The target is a DUF2769 domain-containing protein from Pseudomonadota; the chain modelled here may be only one domain of it. Its sequence is: MSEVARTKENLEHCRCMDCPSYTLGCKVKNMPGNVYKLMGDLNDVEHFEALYCAFEKSRCIEEDRGCLCEQCPVHAQYHLNREDYCLKTGGLTEPEAAEAYQNHIEQERLRH

The site considered here lies mostly on helices. Its greasy part is formed by the target's L11, M17, L24, V28, M31, P32, V35, L38 and M39. Charged residues border it: K8, E9 and E12 towards one end, K27 beside L24 and V28. N34 adds a polar group, and C14, Y22 and G40 lie in loops.

The binder is a 69-residue minibinder that places two helices against this site. The starting sequence is: NNHHHHHLIKYLMKIFKLALKILKKLHKKKGKSKKSIKEYRITIRIIIRQFISIYRDYKKELEERRRLQ

Folding the sequences together gives this model.
């Protein structure tokens, strides 16, 4: 499993905010939460709407309009070989993402 | 329309200014180690970059709307 460190250095080099798939609507929606989480330690953050290769997939980005992962310094530094982390699994492997999805569905059922 | 987007940018500017003010206060309460100063500076750059990215997209949307009218 490739694990990209949840650091502000990696976030600073991250290309996700430049990606065509990261629409203006999502940027505006996500900014307050992202800024709030930046006030603390990113290692305490489970969900962040950037640097998706270190976090889980986006809750806002839903359409593939192009991907910059092959042009991303973080992707290169960690020798990653996947793309569209915001849309697919984030930094999780396929089995981990499937398990996280099942846990998410179970949590949603308990709230309803 | 232009009125809605203008209010949106004003709102985000207020959030941006508040965030910088809060970060400055938090940094003053922390020690002045090299690590703490580096973290503060990186955090500021990330927030500024996020706002610039939003402003850039906003300008692109305005231009696209002009072309379609």
């Amino acid at each position: 499993m490739s694990e990209v460190a949840r650091t502000k250095e990696n976030l600073e080099h991250c290309r996700c905010m430049d990606c065509p798939s990261y629409t203006l609507g999502c940027k505006v929606k996500n900014m307050p939460g992202n800024v709030y989480k930046l006030m603390g330690d990113l290692n305490d953050v489970e969900h962040f709407e950037a640097l998706y290769c270190a976090f889980e997939k986006s809750r806002c980005i839903e359409e593939d309009r192009g991907c910059l992962c092959e042009q991303c310094p973080v992707h290169a530094q960690y020798h990653l070989n996947r793309e569209d982390y915001c849309l697919k699994t984030g930094g999780l492997t396929e089995p981990e993402a499937a398990e996280a999805y099942q846990n998410h569905i179970e949590q949603e059922r308990l709230r309803h | 329309n232009n009125h809605h987007h203008h209010h949106l940018i004003k709102y985000l500017m207020k959030i941006f200014k508040l965030a910088l003010k809060i970060l400055k206060k938090l940094h003053k309460k922390k020690g002045k180690s090299k690590k703490s100063i580096k973290e503060y500076r990186i955090t500021i750059r990330i927030i500024i970059r996020q706002f610039i990215s939003i402003y850039r997209d906003y300008k692109k949307e305005l231009e696209e709307r002009r072309r379609l009218q």

In the starting model, the first helix of the binder sets L8, L12, I15 and L23 against the target's V28, M31, P32 and M39. The second helix runs from E39, paired with the target's K8, through I46, I47 and I54 on the greasy surface, to D57, paired with the target's K27. The effects on binding described below are predictions scored from modelled complexes, and neither the structures nor the outcomes have been measured. Each variant is compared with the best design so far, called the incumbent.

The first variant combines L12K on the first helix with I42L on the second. Computed for this pair: weaker binding to the target, so the incumbent stays. L12 rests on the target's V28 and M31, whereas K12 has no steady contact. L42 keeps the contacts of I42 with the target's K8, E9 and E12. Contacts from the binder's I15 to P32 and L23 to M39 also disappear. A charged lysine probably suits the greasy V28/M31 surface poorly, although the pair does not isolate that effect.

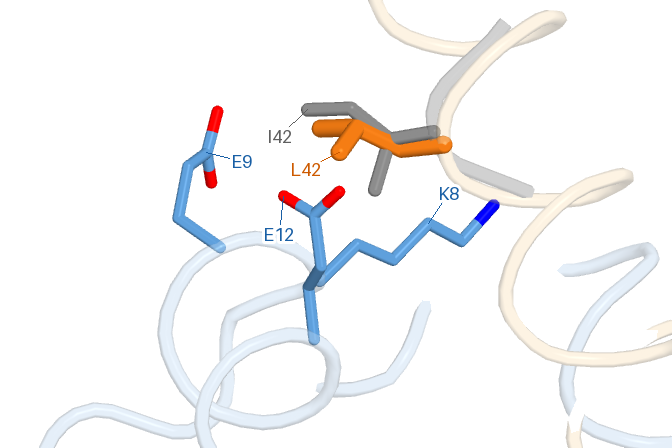
Close-up of I42L near the target's K8, E9 and E12, with the old side chain in gray, the new one in orange and the target residues in blue. Dashes in these pictures mark polar contacts in a single prediction; the description keeps to bonds found in a majority of the models.

The second variant carries A19M on the first helix and I54Y on the second. Against the incumbent, it likely loses on binding and is not kept. A19 only grazes the target's V35 and M39, while M19 makes fuller contact with both. Y54 still meets the target's L24, V28 and M31 but gives up K27. Meanwhile the binder's L12 loses V28 and M31, and I15 loses P32. The added bulk may disturb how the first helix sits, but either replacement could be responsible.

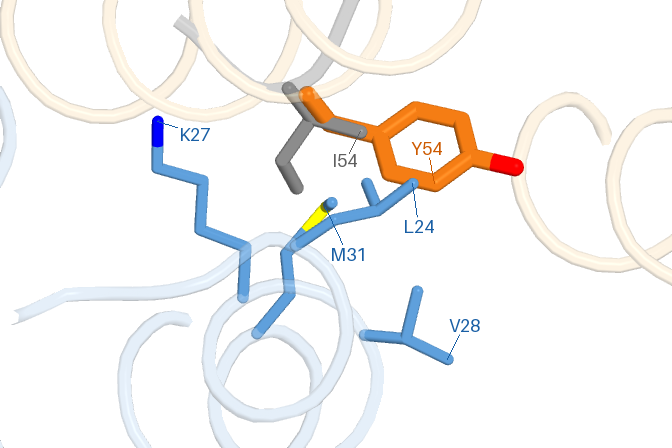
Close-up of I54Y with the target's L24, K27, V28 and M31.

The third variant pairs L23F with L26M, both near the end of the first helix. In this variant, predicted recognition of the target is poorer, and the incumbent remains. F23 keeps the contact of L23 with the target's M39, and M26 turns a marginal touch on M39 into a fuller one. The losses lie elsewhere: the binder's L12 leaves V28 and M31, and I54 leaves M31. More contact at M39 therefore does not compensate in this model, and the contacts do not show which replacement causes the shift.

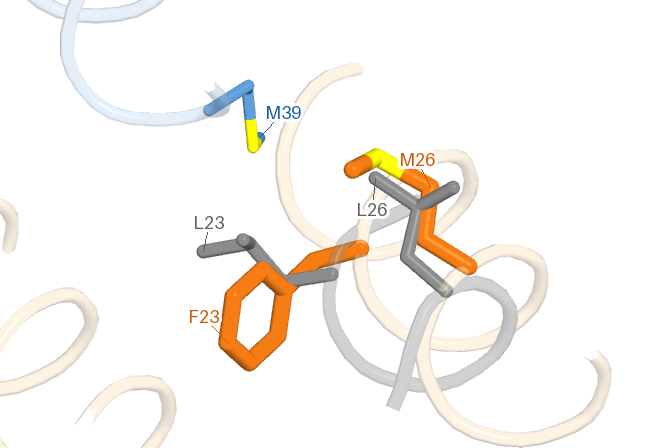
Close-up of L23F and L26M beside the target's M39.

The fourth variant changes two neighbours on the second helix, I46L and I47M. If tested, it should come out ahead of the incumbent, and both replacements are carried forward. L46 retains all the contacts of I46, with the target's K8, L11, E12 and L38. M47 keeps V35 and adds L38, perhaps because methionine is longer and more flexible than isoleucine. Around them, the binder's R49 gains a side-chain hydrogen bond to the backbone of L11 but loses its salt bridge with D18, Q50 reaches N34, and L23 loses M39. The gain belongs to the pair; neither replacement is tested alone.

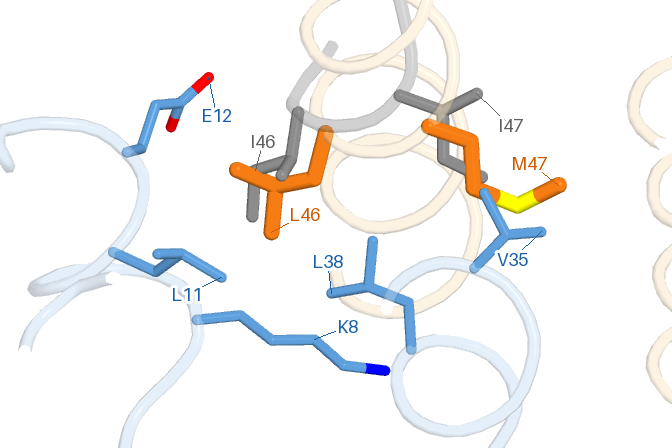
Close-up of I46L and I47M with the target's K8, L11, E12, V35 and L38.

The fifth variant returns to position 12 with L12K and adds K32M in the loop between the helices. Computed for this pair: much weaker binding to the target, and the incumbent holds. In the incumbent, L12 touches the target's V28, M31 and P32; K12 again has no steady contact. M32 adds only a marginal touch on M39, where K32 has none. Nearby, the binder's H5, L8 and I15 lose L24, V28 and P32 respectively, while L26 and M47 gain M39. Placing a charge at this greasy position is the likelier problem, since K32 had no contact to lose.

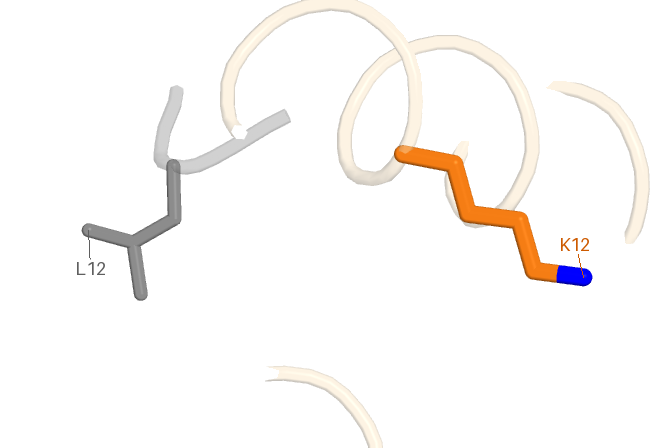
Close-up of L12K, with the old binder laid onto the new pose; no target residue is close enough to be drawn.

The sixth variant combines F16L on the first helix with I37T at the start of the second. Against the incumbent, it likely wins on binding, and both replacements are carried forward. The direct contacts do not explain this. F16 rests on the target's M31, which L16 only grazes, and position 37 has no steady target contact before or after. Elsewhere, the binder's M47 gains M39 and I42 loses E12. The benefit may come from small adjustments across the interface, and it cannot be assigned to either replacement.

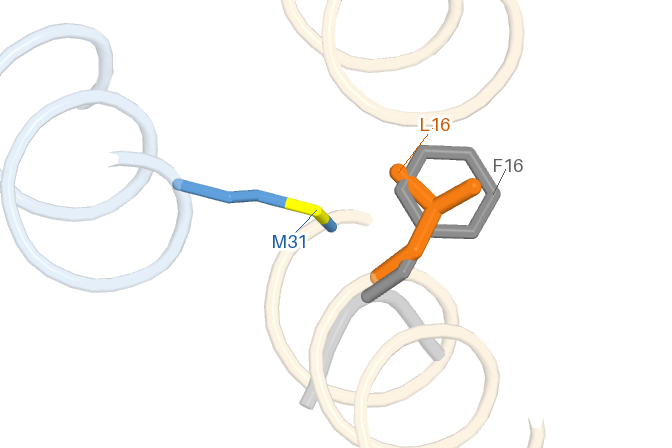
Close-up of F16L beside the target's M31.

The seventh variant joins I42L and F51Y, both on the second helix. In this variant, predicted recognition of the target is intact, so the incumbent stays unchanged. L42 keeps the target's K8 and E9 and regains E12. Y51 keeps the contact of F51 with M31, while the binder's S53 loses K27. Both replacements are conservative in size, and F51Y retains the aromatic ring, which plausibly explains why so little changes.

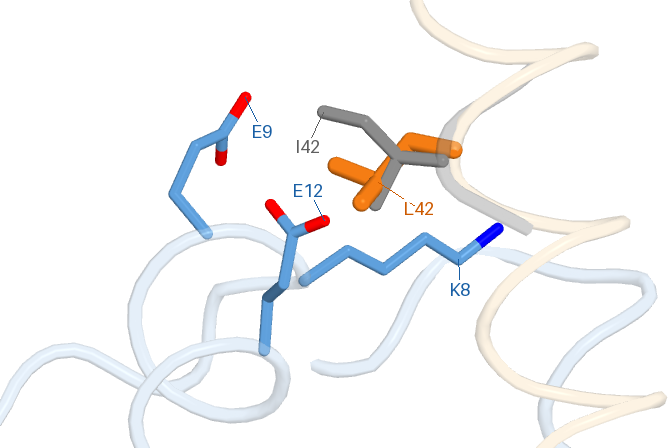
Close-up of I42L with the target's K8, E9 and E12.

The eighth variant changes two charged residues of the second helix, E39K and R49K. If tested, it should come out level with the incumbent, which is retained. E39 forms a salt bridge with the target's K8; K39 only grazes K8 and brings a like charge near it. K49 preserves the side-chain hydrogen bond of R49 to the backbone of E12 but loses the packing on that residue. The binder's I42 regains E12. The contacts do not explain why losing the K8 salt bridge carries no predicted cost.

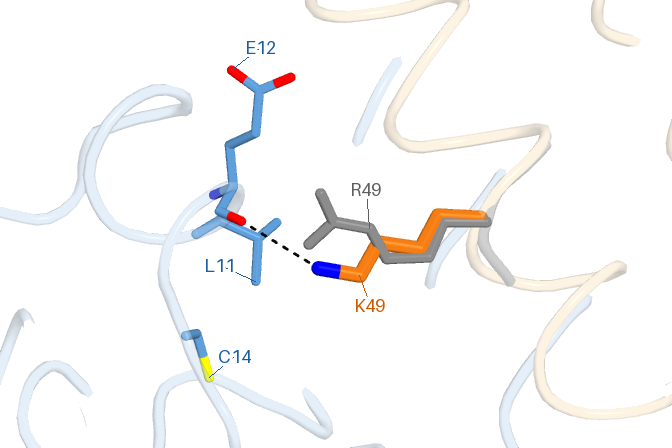
Close-up of R49K with the target's L11, E12 and C14.

The ninth variant pairs R49K with E61G, near the far end of the second helix. Computed for this pair: essentially unaltered binding to the target, with no change of incumbent. Here K49 only grazes the target's E12, without the hydrogen bond made by R49. G61 has no side chain and loses the contact of E61 with L24. Both contacts appear to contribute little to the prediction, since their joint loss leaves it about where it was.

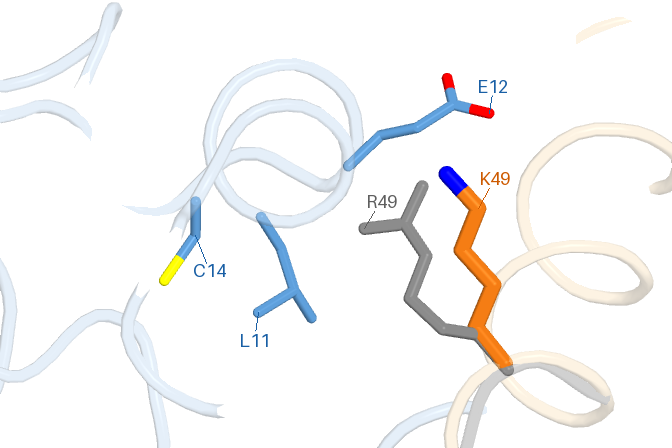
Close-up of R49K near the target's L11, E12 and C14.

The tenth variant combines R49K with I15K on the first helix. Against the incumbent, it likely ties on binding, and the incumbent stays. I15 touches the target's P32, whereas K15 has no steady contact. K49 keeps the side-chain hydrogen bond to the backbone of E12 but not the packing. In contrast to position 12, a lysine at position 15 is tolerated in this pair, perhaps because I15 has only one target contact to lose.

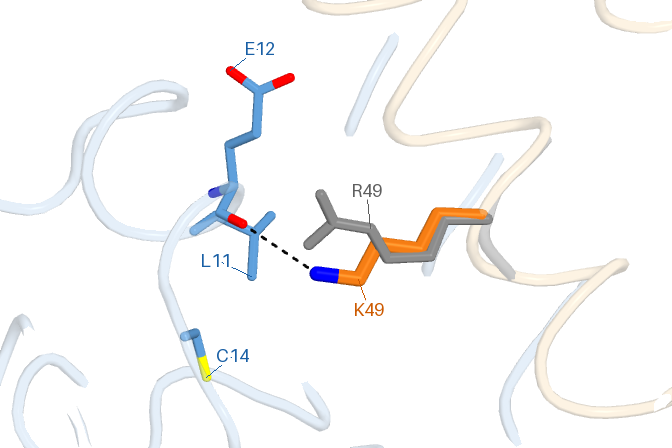
Close-up of R49K, showing the target's L11, E12 and C14.

The eleventh variant carries R49L and Y58H, both on the second helix. In this variant, predicted recognition of the target is intact, and the incumbent is not replaced. L49 loses both the hydrogen bond to the backbone of the target's E12 and the packing on it. H58, like Y58, only grazes L24. Position 49 thus seems to tolerate even the loss of its positive charge, at least alongside Y58H.

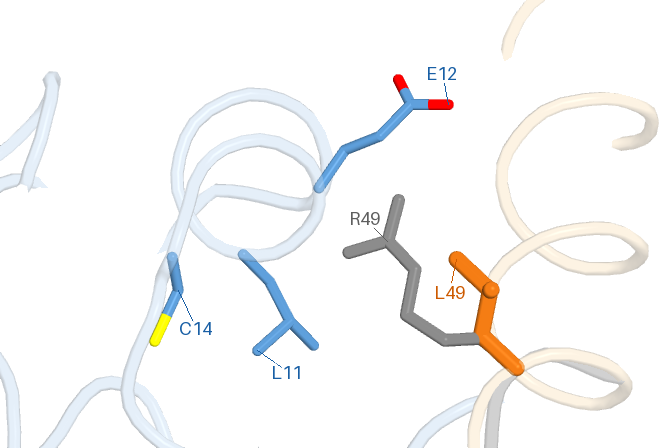
Close-up of R49L near the target's L11, E12 and C14.

The twelfth variant combines M47A with D57N on the second helix. If tested, it should come out level with the incumbent, which therefore stays. M47 covers the target's V35, L38 and M39; the much smaller A47 only grazes V35 and L38. N57 keeps L24 and replaces the salt bridge of D57 with a hydrogen bond to K27. The binder's L23 gains M39, which may partly offset the smaller side chain at position 47.

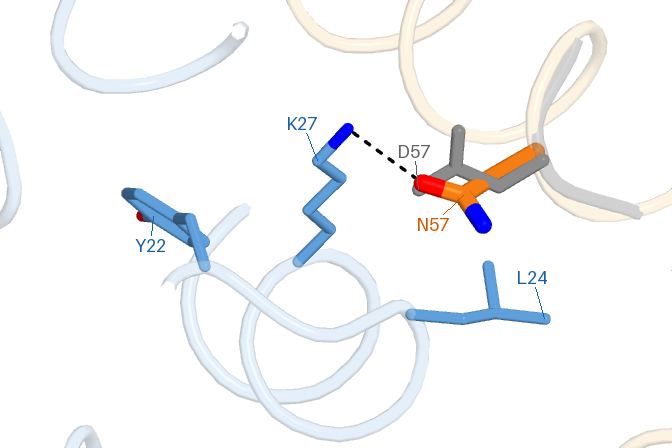
Close-up of D57N with the target's Y22, L24 and K27.

The thirteenth variant places two leucines near the end of the second helix, Y58L and E61L. Computed for this pair: about the same binding to the target, and the incumbent is retained. The two positions exchange roles at the target's L24: L58 makes fuller contact than Y58, while L61 only grazes the residue that E61 touches. The binder's L12 loses V28 and P32. Extra greasiness at this edge brings no predicted gain, possibly because it mainly redistributes contact with one residue.

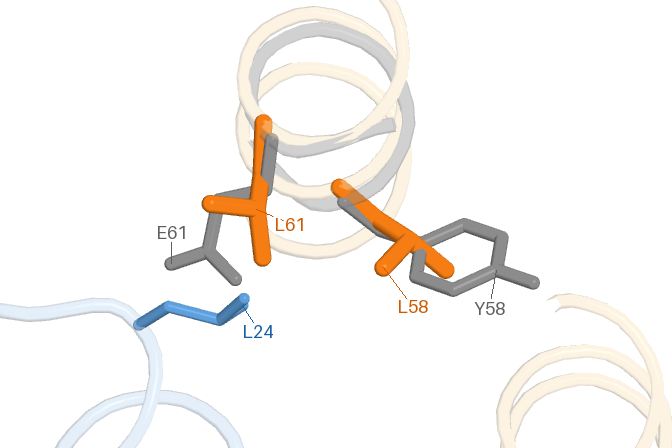
Close-up of Y58L and E61L around the target's L24.

The fourteenth variant pairs L12I on the first helix with D57N on the second. Against the incumbent, it likely ties on binding, so neither replacement is kept. I12 holds the target's M31 but loses V28 and P32. N57 keeps its contacts with L24 and K27, with a hydrogen bond to K27 in place of the salt bridge. The binder's R49 and S53 gain side-chain hydrogen bonds to the backbones of C14 and M17, while F51 loses M31. I12 remains greasy, which may be why this change is tolerated where lysine is not.

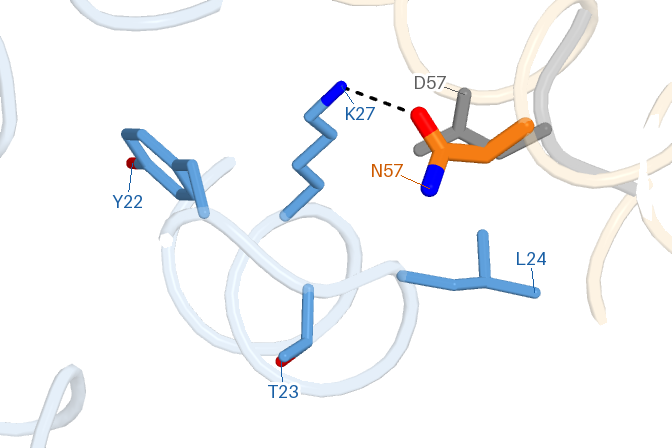
Close-up of D57N with the target's Y22, T23, L24 and K27.

The fifteenth variant joins L16A on the first helix with M47L on the second. In this variant, predicted recognition of the target is much poorer, and the incumbent remains. L47 keeps all the contacts of M47, with the target's V35, L38 and M39, while A16 loses the slight touch of L16 on M31. Elsewhere, the binder's L12 loses V28 and P32, and Q50 loses its hydrogen bond to N34. Gains by Y11 at V28 and P32, and by L26 at M39, do not offset this. The smaller side chain at position 16 may unsettle the first helix, but the pair leaves the cause open.

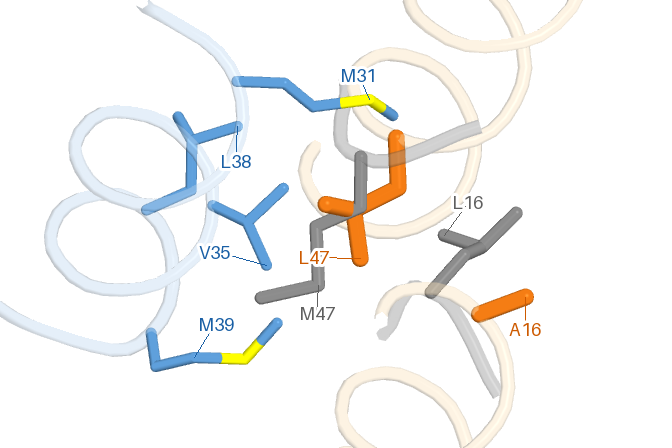
Close-up of M47L and L16A with the target's M31, V35, L38 and M39.

The sixteenth variant replaces two arginines of the second helix, R45K and R49K. If tested, it should come out level with the incumbent, which stays. K45 keeps the salt bridge with the target's E12 and adds packing on it. K49 keeps its side-chain hydrogen bond to the backbone of E12 but loses the packing. Small losses follow nearby, from the binder's I42 to E9 and from S53 to K27. The retained positive charges offer a plausible reason for the tie.

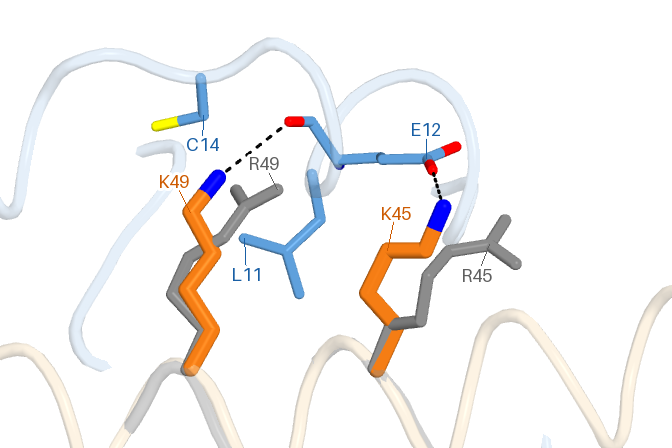
Close-up of R49K and R45K near the target's L11, E12 and C14.

The seventeenth variant combines A19L on the first helix with Q50Y on the second. Computed for this pair: weaker binding to the target, and the incumbent holds. L19 makes fuller contact with the target's V35 and M39 than A19 does. Y50 keeps M17 and N34, including the hydrogen bond to N34, and adds K27, M31 and hydrogen bonds to their backbones, but loses V35. Against these gains, the binder's L12 loses V28 and P32, and I15 loses P32. As with A19M, larger side chains accompany a weakened first-helix contact, so crowding is a possible cause.

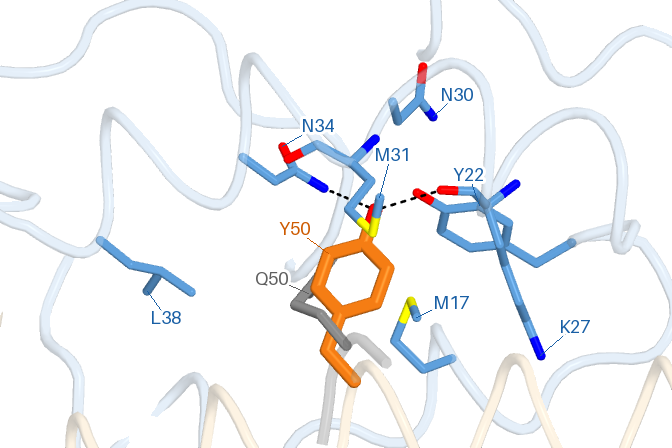
Close-up of Q50Y with the target's M17, Y22, K27, N30, M31, N34 and L38.

The eighteenth variant carries L12V on the first helix and I54D on the second. Against the incumbent, it likely loses on binding by a wide margin and is set aside. V12 keeps only the target's M31, losing V28 and P32. D54 keeps only K27, giving up L24, V28 and M31. The binder's M47 also loses M39, and Q50 loses N34 and V35. A charged aspartate is probably a poor match for the greasy surface under I54, though the shorter V12 may contribute.

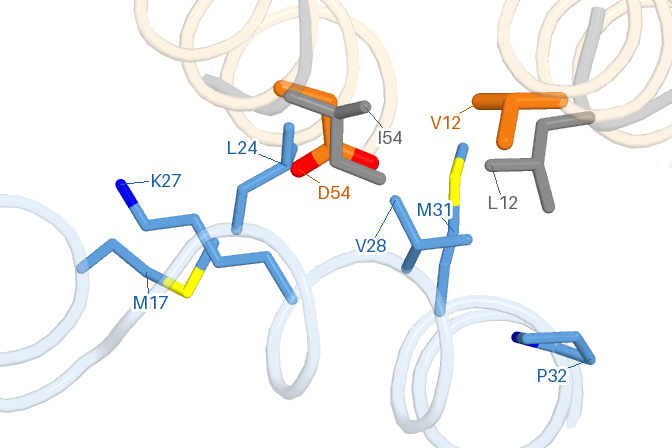
Close-up of I54D and L12V with the target's M17, L24, K27, V28, M31 and P32.

The nineteenth variant pairs R45L with I54L on the second helix. In this variant, predicted recognition of the target is intact, and the incumbent is unchanged. L45 packs on the target's E12 but cannot form the salt bridge of R45. L54 keeps K27 and M31 while losing L24 and V28, and the binder's Y58 gains L24. Position 54 remains greasy, which may help explain why this replacement is tolerated.

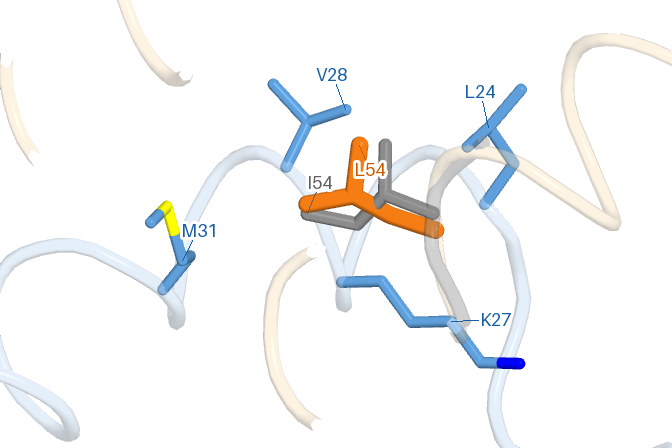
Close-up of I54L with the target's L24, K27, V28 and M31.

The best design is therefore the starting binder with I46L, I47M, F16L and I37T, and it is predicted to bind better than the start. Its sequence is: NNHHHHHLIKYLMKILKLALKILKKLHKKKGKSKKSTKEYRITIRLMIRQFISIYRDYKKELEERRRLQ

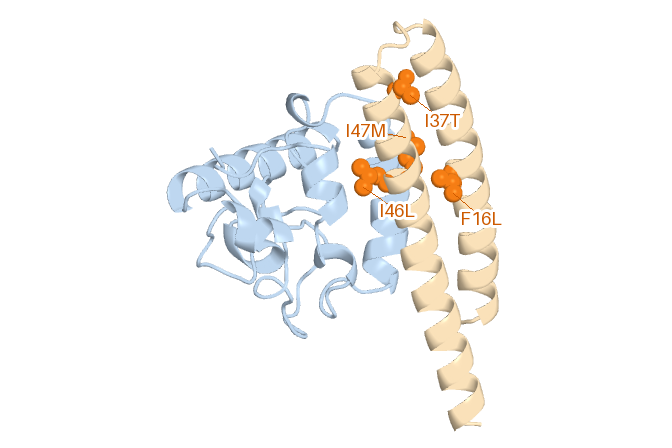
The whole final complex, with the target in pale blue, the binder in pale orange and the side chains that differ from the start shown as orange spheres.

Taken together, the predictions favor a binder that lays two greasy helix faces along the target's L24–M39 stretch. On the first helix, position 12 calls for a greasy side chain facing V28, M31 and P32. Both pairs containing L12K lose, whereas L12I is tolerated beside D57N. On the second helix, position 54 also appears to need a greasy side chain: leucine is tolerated in its pair, while tyrosine and aspartate appear in losing pairs, the latter by a wide margin. Positions 46 and 47 favor leucine and methionine together over two isoleucines, covering L11, V35 and L38. Methionine is not strictly required, since M47A ties beside D57N.

The charged rim is more forgiving. Position 49 accepts lysine in several pairs and leucine in one. Position 45 accepts lysine or leucine, and D57N ties in both of its pairs. Even E39K, which removes a salt bridge with the target's K8, ties beside R49K. Matching charges at K8, E12 and K27 is reasonable chemistry, but these predictions give little sign that any one such contact is decisive. I15K and E61G also tie in their pairs, so the contacts with P32 from position 15 and with L24 from position 61 look dispensable.

The main things to avoid are a charge at position 12 or 54 and, more tentatively, extra bulk at position 19, where methionine and leucine both occur in losing pairs. Position 16 favors leucine over phenylalanine alongside I37T, while alanine there appears in a much weaker pair. Because every variant changes two residues, these remain leads for single-replacement tests. Added contacts are also a poor guide by themselves: L23F with L26M, and A19L with Q50Y, both gain contact locally yet are predicted to bind less well.